User: Here is the target, a Rieske domain-containing protein from Bacteroidota: MLIKIANSPEEINFNGEGIALVTLAGKQICIIRNGDNYYACSATCPHASGDLAKGYIDVLGNIVCPVHQYKFNLKNGRHTGGEPYFLKTYQVQNQKDGIFLII

And here is the starting design, a 76-residue minibinder: SKLYLRLLRKVKRGLRWLRRNGYYDSPPGKFARQVIARAARMARKGASDRKIREYLAFALRRVQRDMEELAELRAA

Predicted structure:
Amino acid sequence: MLIKIANSPEEINFNGEGIALVTLAGKQICIIRNGDNYYACSATCPHASGDLAKGYIDVLGNIVCPVHQYKFNLKNGRHTGGEPYFLKTYQVQNQKDGIFLII
Amino acid sequence: SKLYLRLLRKVKRGLRWLRRNGYYDSPPGKFARQVIARAARMARKGASDRKIREYLAFALRRVQRDMEELAELRAA
């Protein structure tokens, strides 16, 4: 399902880490801007249910949970240390007519 | 009053460091540039000084963290 979430990047309420929390189809989803790329993931950390919207993005482009500092690759959802935790990710499309999320 | 300009100058100083060290077009450099552009947009749209300062204070944390992590990588 394709959902338009904004007409432009400026309409997305990114916090000071470049993370925005949205609720779509009953799901809480983090939208992330890093460089010229957009990512999306579940707002709930798969390790201990920490709030990823309160986390940060490291210099390697991983989202870091604020509870136990678990890091997840935003491209594939894998824990960077190899533990079997998987973060649900969603595809973001940045088009001239808007920003779209595939859920 | 435009107290947010003090924080904006700190972000711009961070961007200058990132540029001098080759990171202007990297994700850390692009983030700092995007922060500056958003602060300008907030001001043009009439956002309060406090709201702009809150955003910039939060964003400056990431700009400074990026610089620290990059500096550590270069020293290793």

How does it sit on the target?

Model: All structures and binding outcomes here are computed, not measured. The binder uses two helices against a surface made largely of loops. On helix 2, K30 forms a salt bridge with target D36, F31 lies against target E17, Q34 and R38 hydrogen-bond to the target's backbone at G35 and F14, and R41 meets target E10. On helix 3, Y55, F58 and A59 cover the target's N15–E17 loop, R62 and R65 engage its E17, and D66, E69 and L70 gather around its V59. This design is our first baseline.

User: What does F58Y do?

Model: Predicted binding is greatly reduced. The binder's F58 rests on target N15, G16 and E17, but with tyrosine the complex cannot be modelled reliably. The added hydroxyl may make the ring too long for this spot.

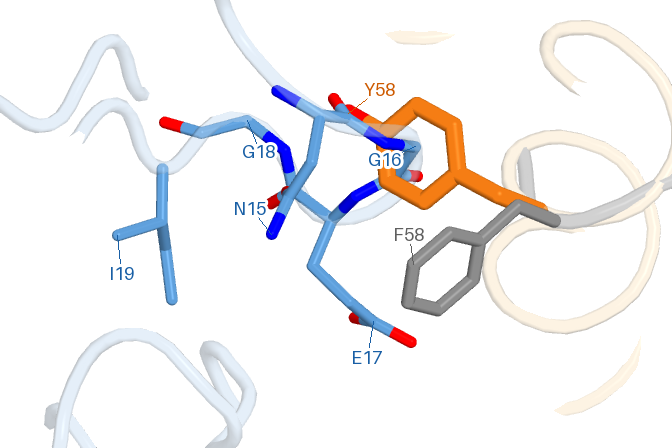
F58Y overlaid on the baseline pose near target N15, G16 and E17, with the old side chain gray, the new one orange and target residues blue. Throughout, dashed lines are the polar contacts of just the one model drawn; a bond that most other predictions lack is treated as absent in the text.

User: And R62Y?

Model: It is a far poorer predicted binder. The binder's R62 hydrogen-bonds to target N34 and the E17 backbone while lying against E17 and I57. The variant has no dependable placement, plausibly because a rigid, neutral ring cannot reproduce arginine's spread of hydrogen-bond donors.

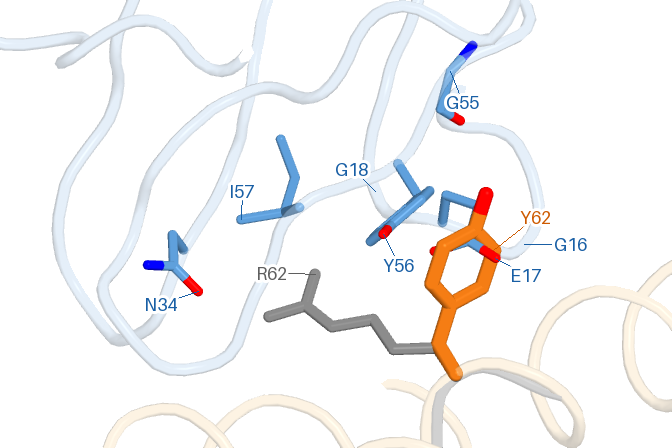
R62Y superimposed on the baseline pose, with target E17, N34 and I57.

User: How does F58Q fare?

Model: Predicted affinity rises sharply, and this variant becomes the baseline. Glutamine keeps phenylalanine's contacts with target N15, G16 and E17 and adds a hydrogen bond to the G16 backbone. Glycine leaves its backbone accessible, and a slim, flexible amide probably suits it better than either ring. Elsewhere, binder Y55 gains contact with target N15, and binder R38 shifts its backbone bond from target F14 to I12.

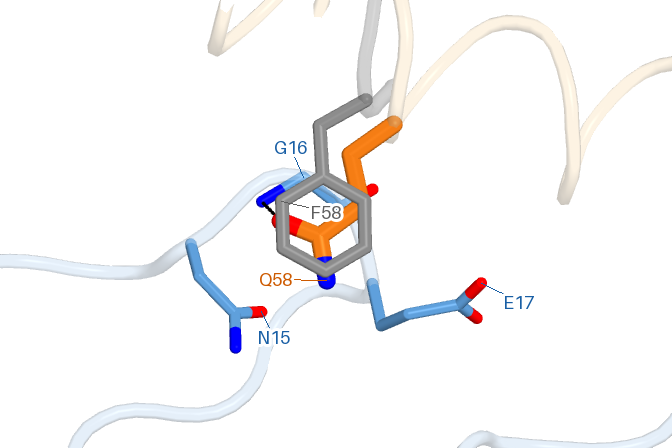
F58Q beside target N15, G16 and E17.

User: What about K30E?

Model: It underperforms badly in silico. The binder's K30 lies against target G35 and pairs with D36, whereas the glutamate variant finds no trustworthy fit. Reversing the charge likely turns attraction into repulsion.

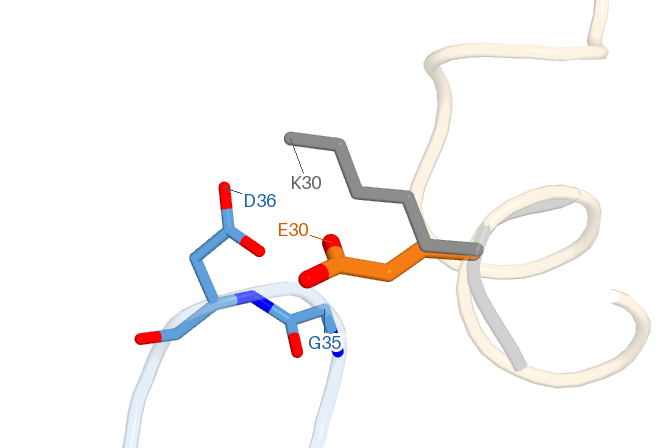
K30E overlaid on the baseline pose next to target G35 and D36.

User: What happens with R38K/E69Q?

Model: Predicted binding is improved, so both substitutions join the baseline. On helix 2, K38 trades arginine's bond to the target's I12 backbone for hydrogen bonds to N13 and the F14 backbone. On helix 3, Q69 sheds a negative charge while keeping the contact and backbone hydrogen bond that E69 makes with target V59 in the preceding baseline. Binder F31 also gains contact with target G16. Since the substitutions come together, neither can take the credit alone.

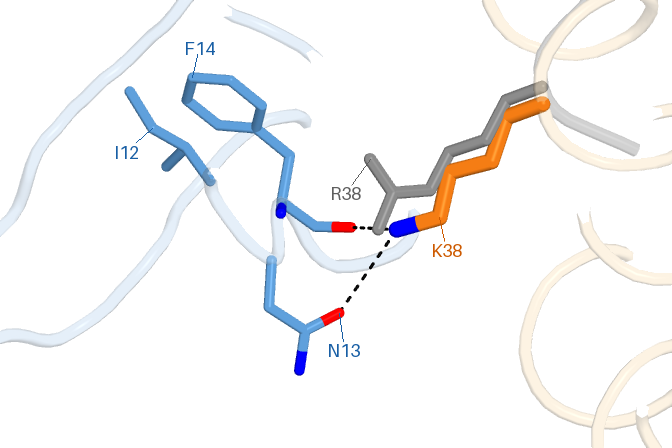
R38K with target I12, N13 and F14.

User: How does R62Q compare?

Model: Predicted affinity falls steeply. The arginine's links to target E17, N34 and I57 give way to an uncertain binding mode. Glutamine can donate hydrogen bonds, but it probably lacks the reach or the positive charge needed beside the acidic E17.

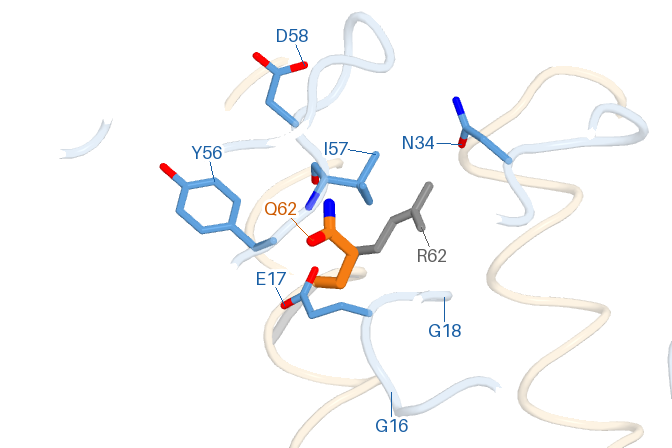
R62Q laid onto the baseline pose among target E17, N34 and I57.

User: And L70Y?

Model: This is a much poorer predicted binder. The binder's L70 makes a nonpolar contact with target V59, and with tyrosine no reliable arrangement emerges. A large, polar-tipped ring may fit that small valine less well than leucine does.

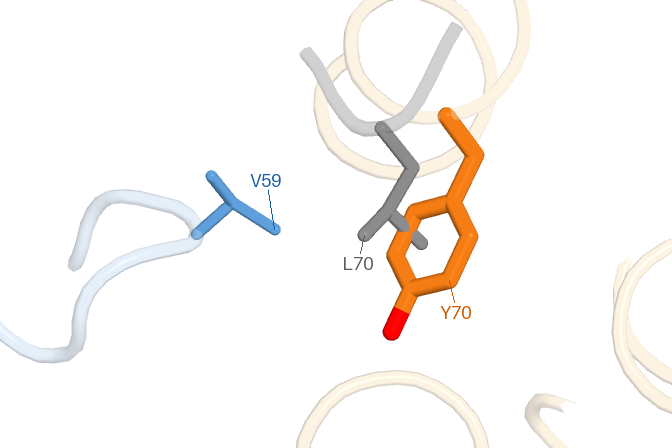
L70Y superimposed on the baseline pose beside target V59.

User: What is the effect of R62V?

Model: Predicted binding is again heavily reduced, and the binder's placement is unresolved. Valine's short hydrocarbon side chain cannot make arginine's hydrogen bonds to target E17 and N34. As with tyrosine and glutamine, the likely problem is losing a long, positively charged donor.

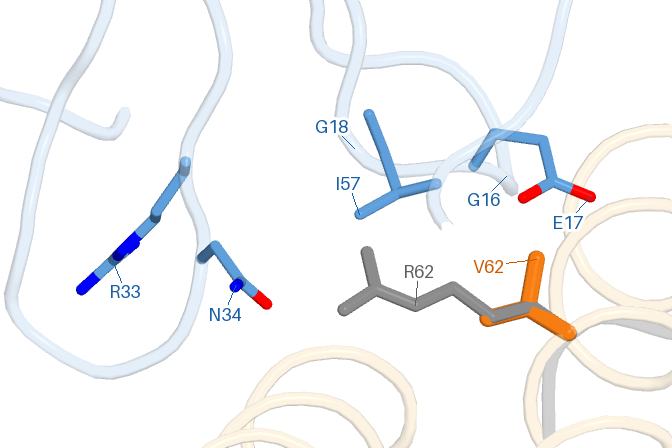
R62V overlaid on the baseline pose near target E17, N34 and I57.

User: What does F31E do?

Model: It underperforms the baseline in silico. Where binder F31 touches target G16, glutamate instead forms a salt bridge with target R33 and a hydrogen bond to the G35 backbone. Binder Q34 also gains a bond to R33, but binder R41 loses target E10 and binder Q58 loses target E17. These losses, along with leaving G16, may outweigh the new bonds.

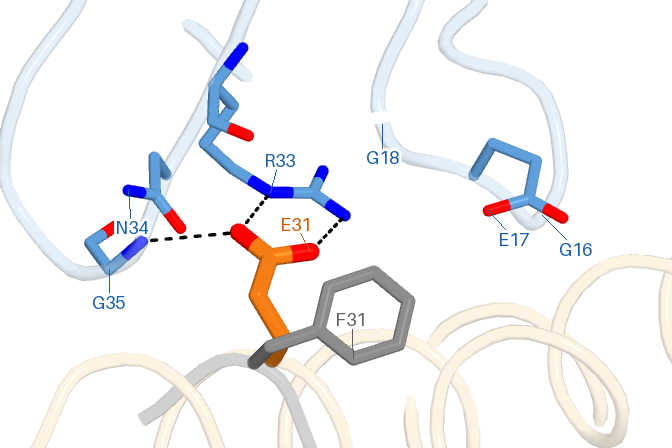
F31E with target G16, R33 and G35.

User: What about P27S/R62Y?

Model: Predicted affinity drops a long way. In the baseline, P27 on helix 2 rests against target N34, to which binder R62 hydrogen-bonds, and the variant cannot be positioned with confidence. R62Y causes a large loss by itself, so this shows only that P27S does not rescue it.

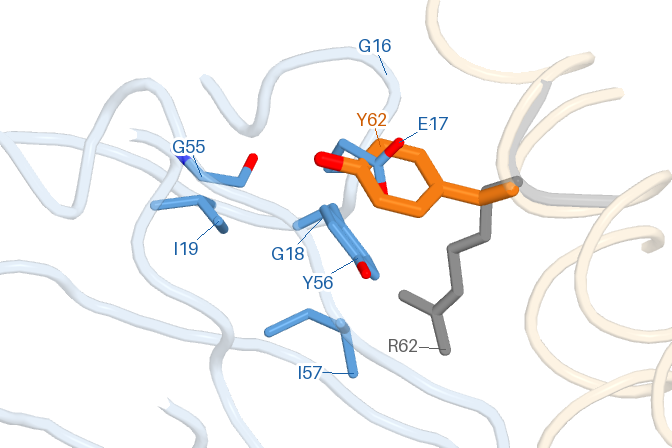
R62Y from the P27S/R62Y variant, laid onto the baseline pose near target E17, Y56 and I57.

User: How does L70M fare?

Model: It is a poorer predicted binder. Methionine touches target V59 just as leucine does, so the contacts do not explain the loss. Leucine's compact, branched shape may simply fit better than a flexible chain or a ring.

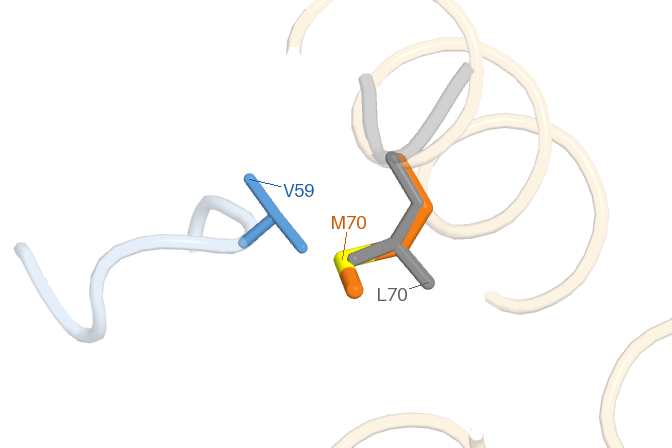
L70M next to target V59.

User: And K38L/L73R?

Model: Predicted binding is severely reduced, with no credible model of the complex. Leucine cannot make the hydrogen bonds from binder K38 to target N13 and F14. L73R puts a charge on helix 3 where leucine only grazes the target's nonpolar V59 and L60. Either substitution, or both, could be responsible.

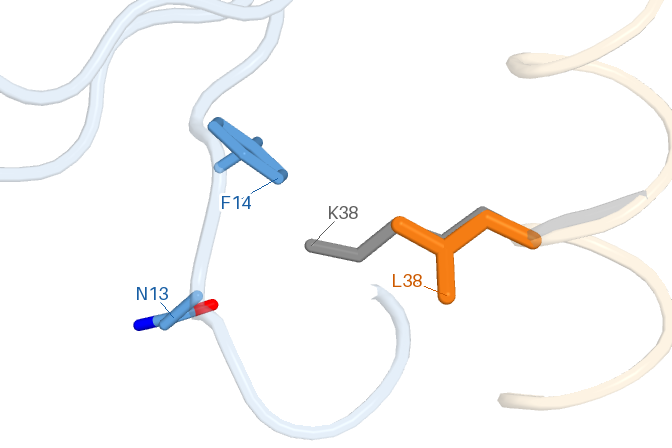
K38L superimposed on the baseline pose by target N13 and F14.

User: What happens with Q69N?

Model: The variant underperforms by a wide margin in silico. The binder's Q69 lies against target V59 and hydrogen-bonds to its backbone, while the asparagine version has no well-defined placement. Asparagine is one carbon shorter than glutamine or glutamate, so it may not reach that backbone.

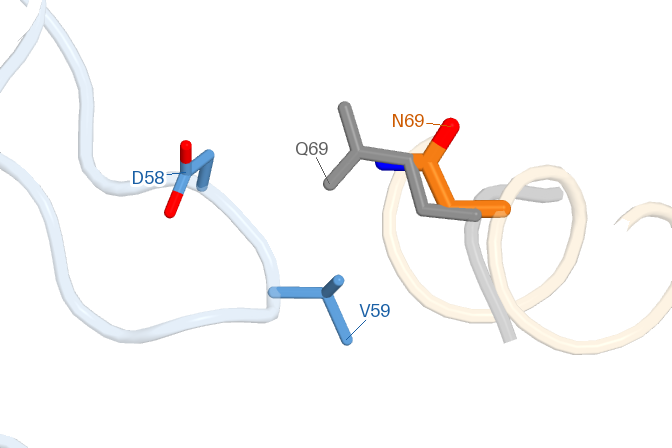
Q69N overlaid on the baseline pose near target D58 and V59.

User: How does R65V compare?

Model: Predicted affinity falls sharply. The binder's R65 forms a salt bridge with target E17 and leans on Y56, and with valine the docking becomes uncertain. Valine offers neither charge nor reach, and it is also less favorable in a helix, all of which may contribute.

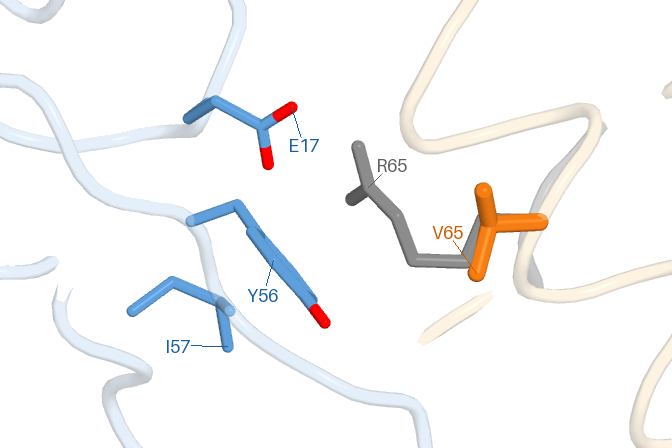
R65V laid onto the baseline pose with target E17, Y56 and I57.

User: What does F31Y do?

Model: It is a far poorer predicted binder. Tyrosine replaces phenylalanine's simple contact with target G16 by a hydrogen bond to that residue's backbone. This looks favorable, so the contacts leave the loss unexplained, though the longer side chain may be awkward to accommodate.

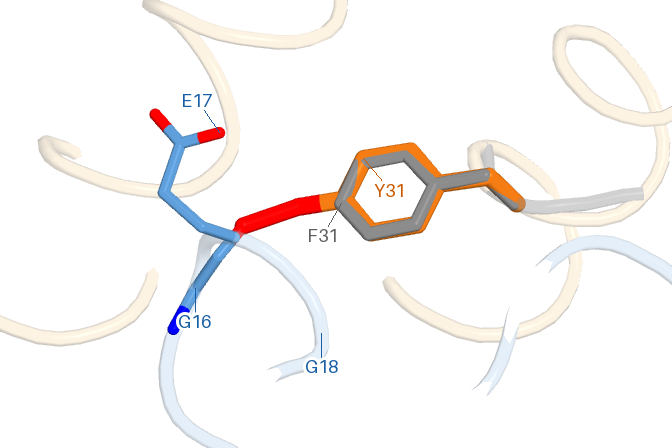
F31Y beside target G16, E17 and G18.

User: And Q34S?

Model: Predicted binding is reduced. The binder's Q34 lies along target R33 and hydrogen-bonds to the G35 backbone, whereas serine only brushes R33 and loses the bond. Binder P27 gains contact with target G35, but that apparently does not make up for the shorter reach.

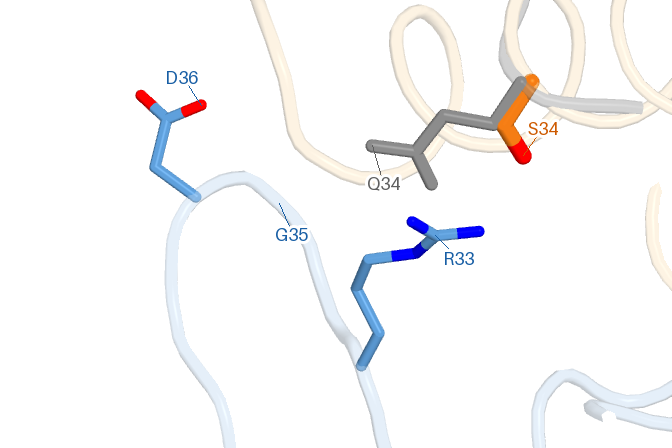
Q34S with target R33, G35 and D36.

User: What about D66N?

Model: Predicted binding is essentially unchanged, and the baseline keeps D66. That aspartate now only skims target I57, D58 and V59, while asparagine settles against V59. Elsewhere, binder F31 loses target G16 and binder K38 loses its bond to target N13. Either these shifts offset the gain, or none of them matters much.

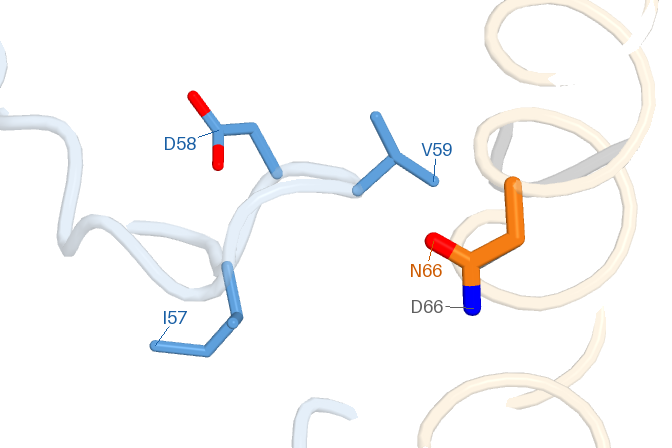
D66N near target I57, D58 and V59.

User: How does A59S/L70A fare?

Model: Predicted affinity falls substantially. The binder's A59 sits against target G16 and its L70 against target V59, but the replacements hardly reach those partners. Binder K38 also loses its bond to target N13. Looser nonpolar packing is a likely cause, although the effects of the two substitutions cannot be separated.

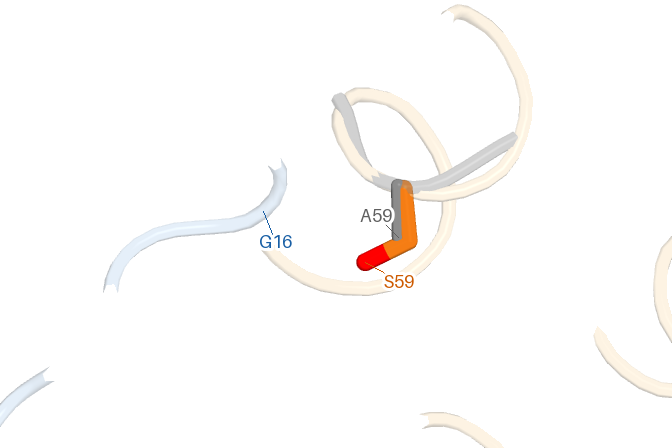
A59S next to target G16.

User: What is the effect of F31H?

Model: It outperforms the baseline in silico and replaces it. Histidine turns phenylalanine's contact with target G16 into a hydrogen bond to the G16 backbone. Tyrosine also bonds there yet fares much worse, and glutamate turns toward target R33. The inference is that this position favors a compact ring that can bond to the loop without crowding it.

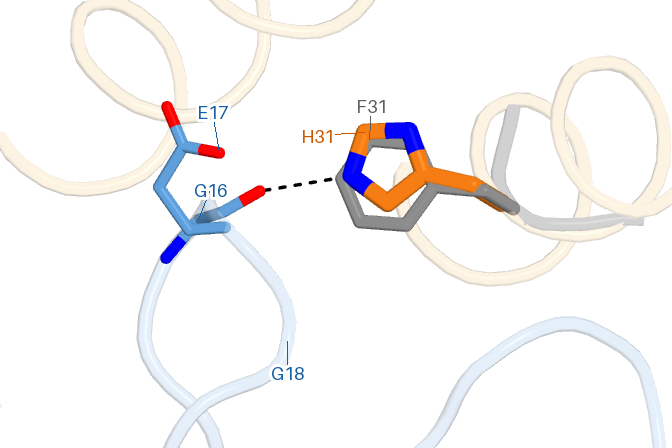
F31H with target G16, E17 and G18.

User: Which design is best overall?

Model: The one carrying F31H/R38K/F58Q/E69Q, a far better predicted binder than the start, with a confidently modelled interface.

Its sequence is: SKLYLRLLRKVKRGLRWLRRNGYYDSPPGKHARQVIAKAARMARKGASDRKIREYLAQALRRVQRDMEQLAELRAA

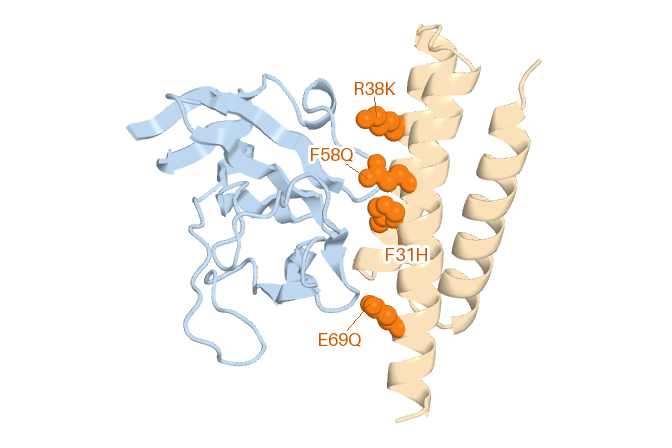
The whole final complex, with the target pale blue, the binder pale orange and the side chains that differ from the start as orange spheres.

User: So what does this target want from a binder?

Model: The predictions favor well-sized polar side chains that hydrogen-bond to its exposed loop backbone. Binder H31 and Q58 do this at target G16, Q34 at target G35, K38 at target F14 and Q69 at target V59, although the evidence for K38 and Q69 over the starting residues comes only from their joint substitution.

They also favor positive charges facing the target's acidic residues: binder K30 at target D36, and binder R62 and R65 at target E17. R62 tolerates none of the replacements tried. For nonpolar contact, leucine is preferred at binder position 70 against target V59, and alanine at binder position 59 sits closer to target G16 than serine does. Binder position 66 accepts aspartate or asparagine.

On the binder, the predictions argue against tyrosine at 31, 58, 62 or 70, glutamate at 30 or 31, and shorter side chains at 34, 62, 65 or 69. A new hydrogen bond or salt bridge does not by itself raise predicted affinity, probably because the side chain making it must also fit its surroundings.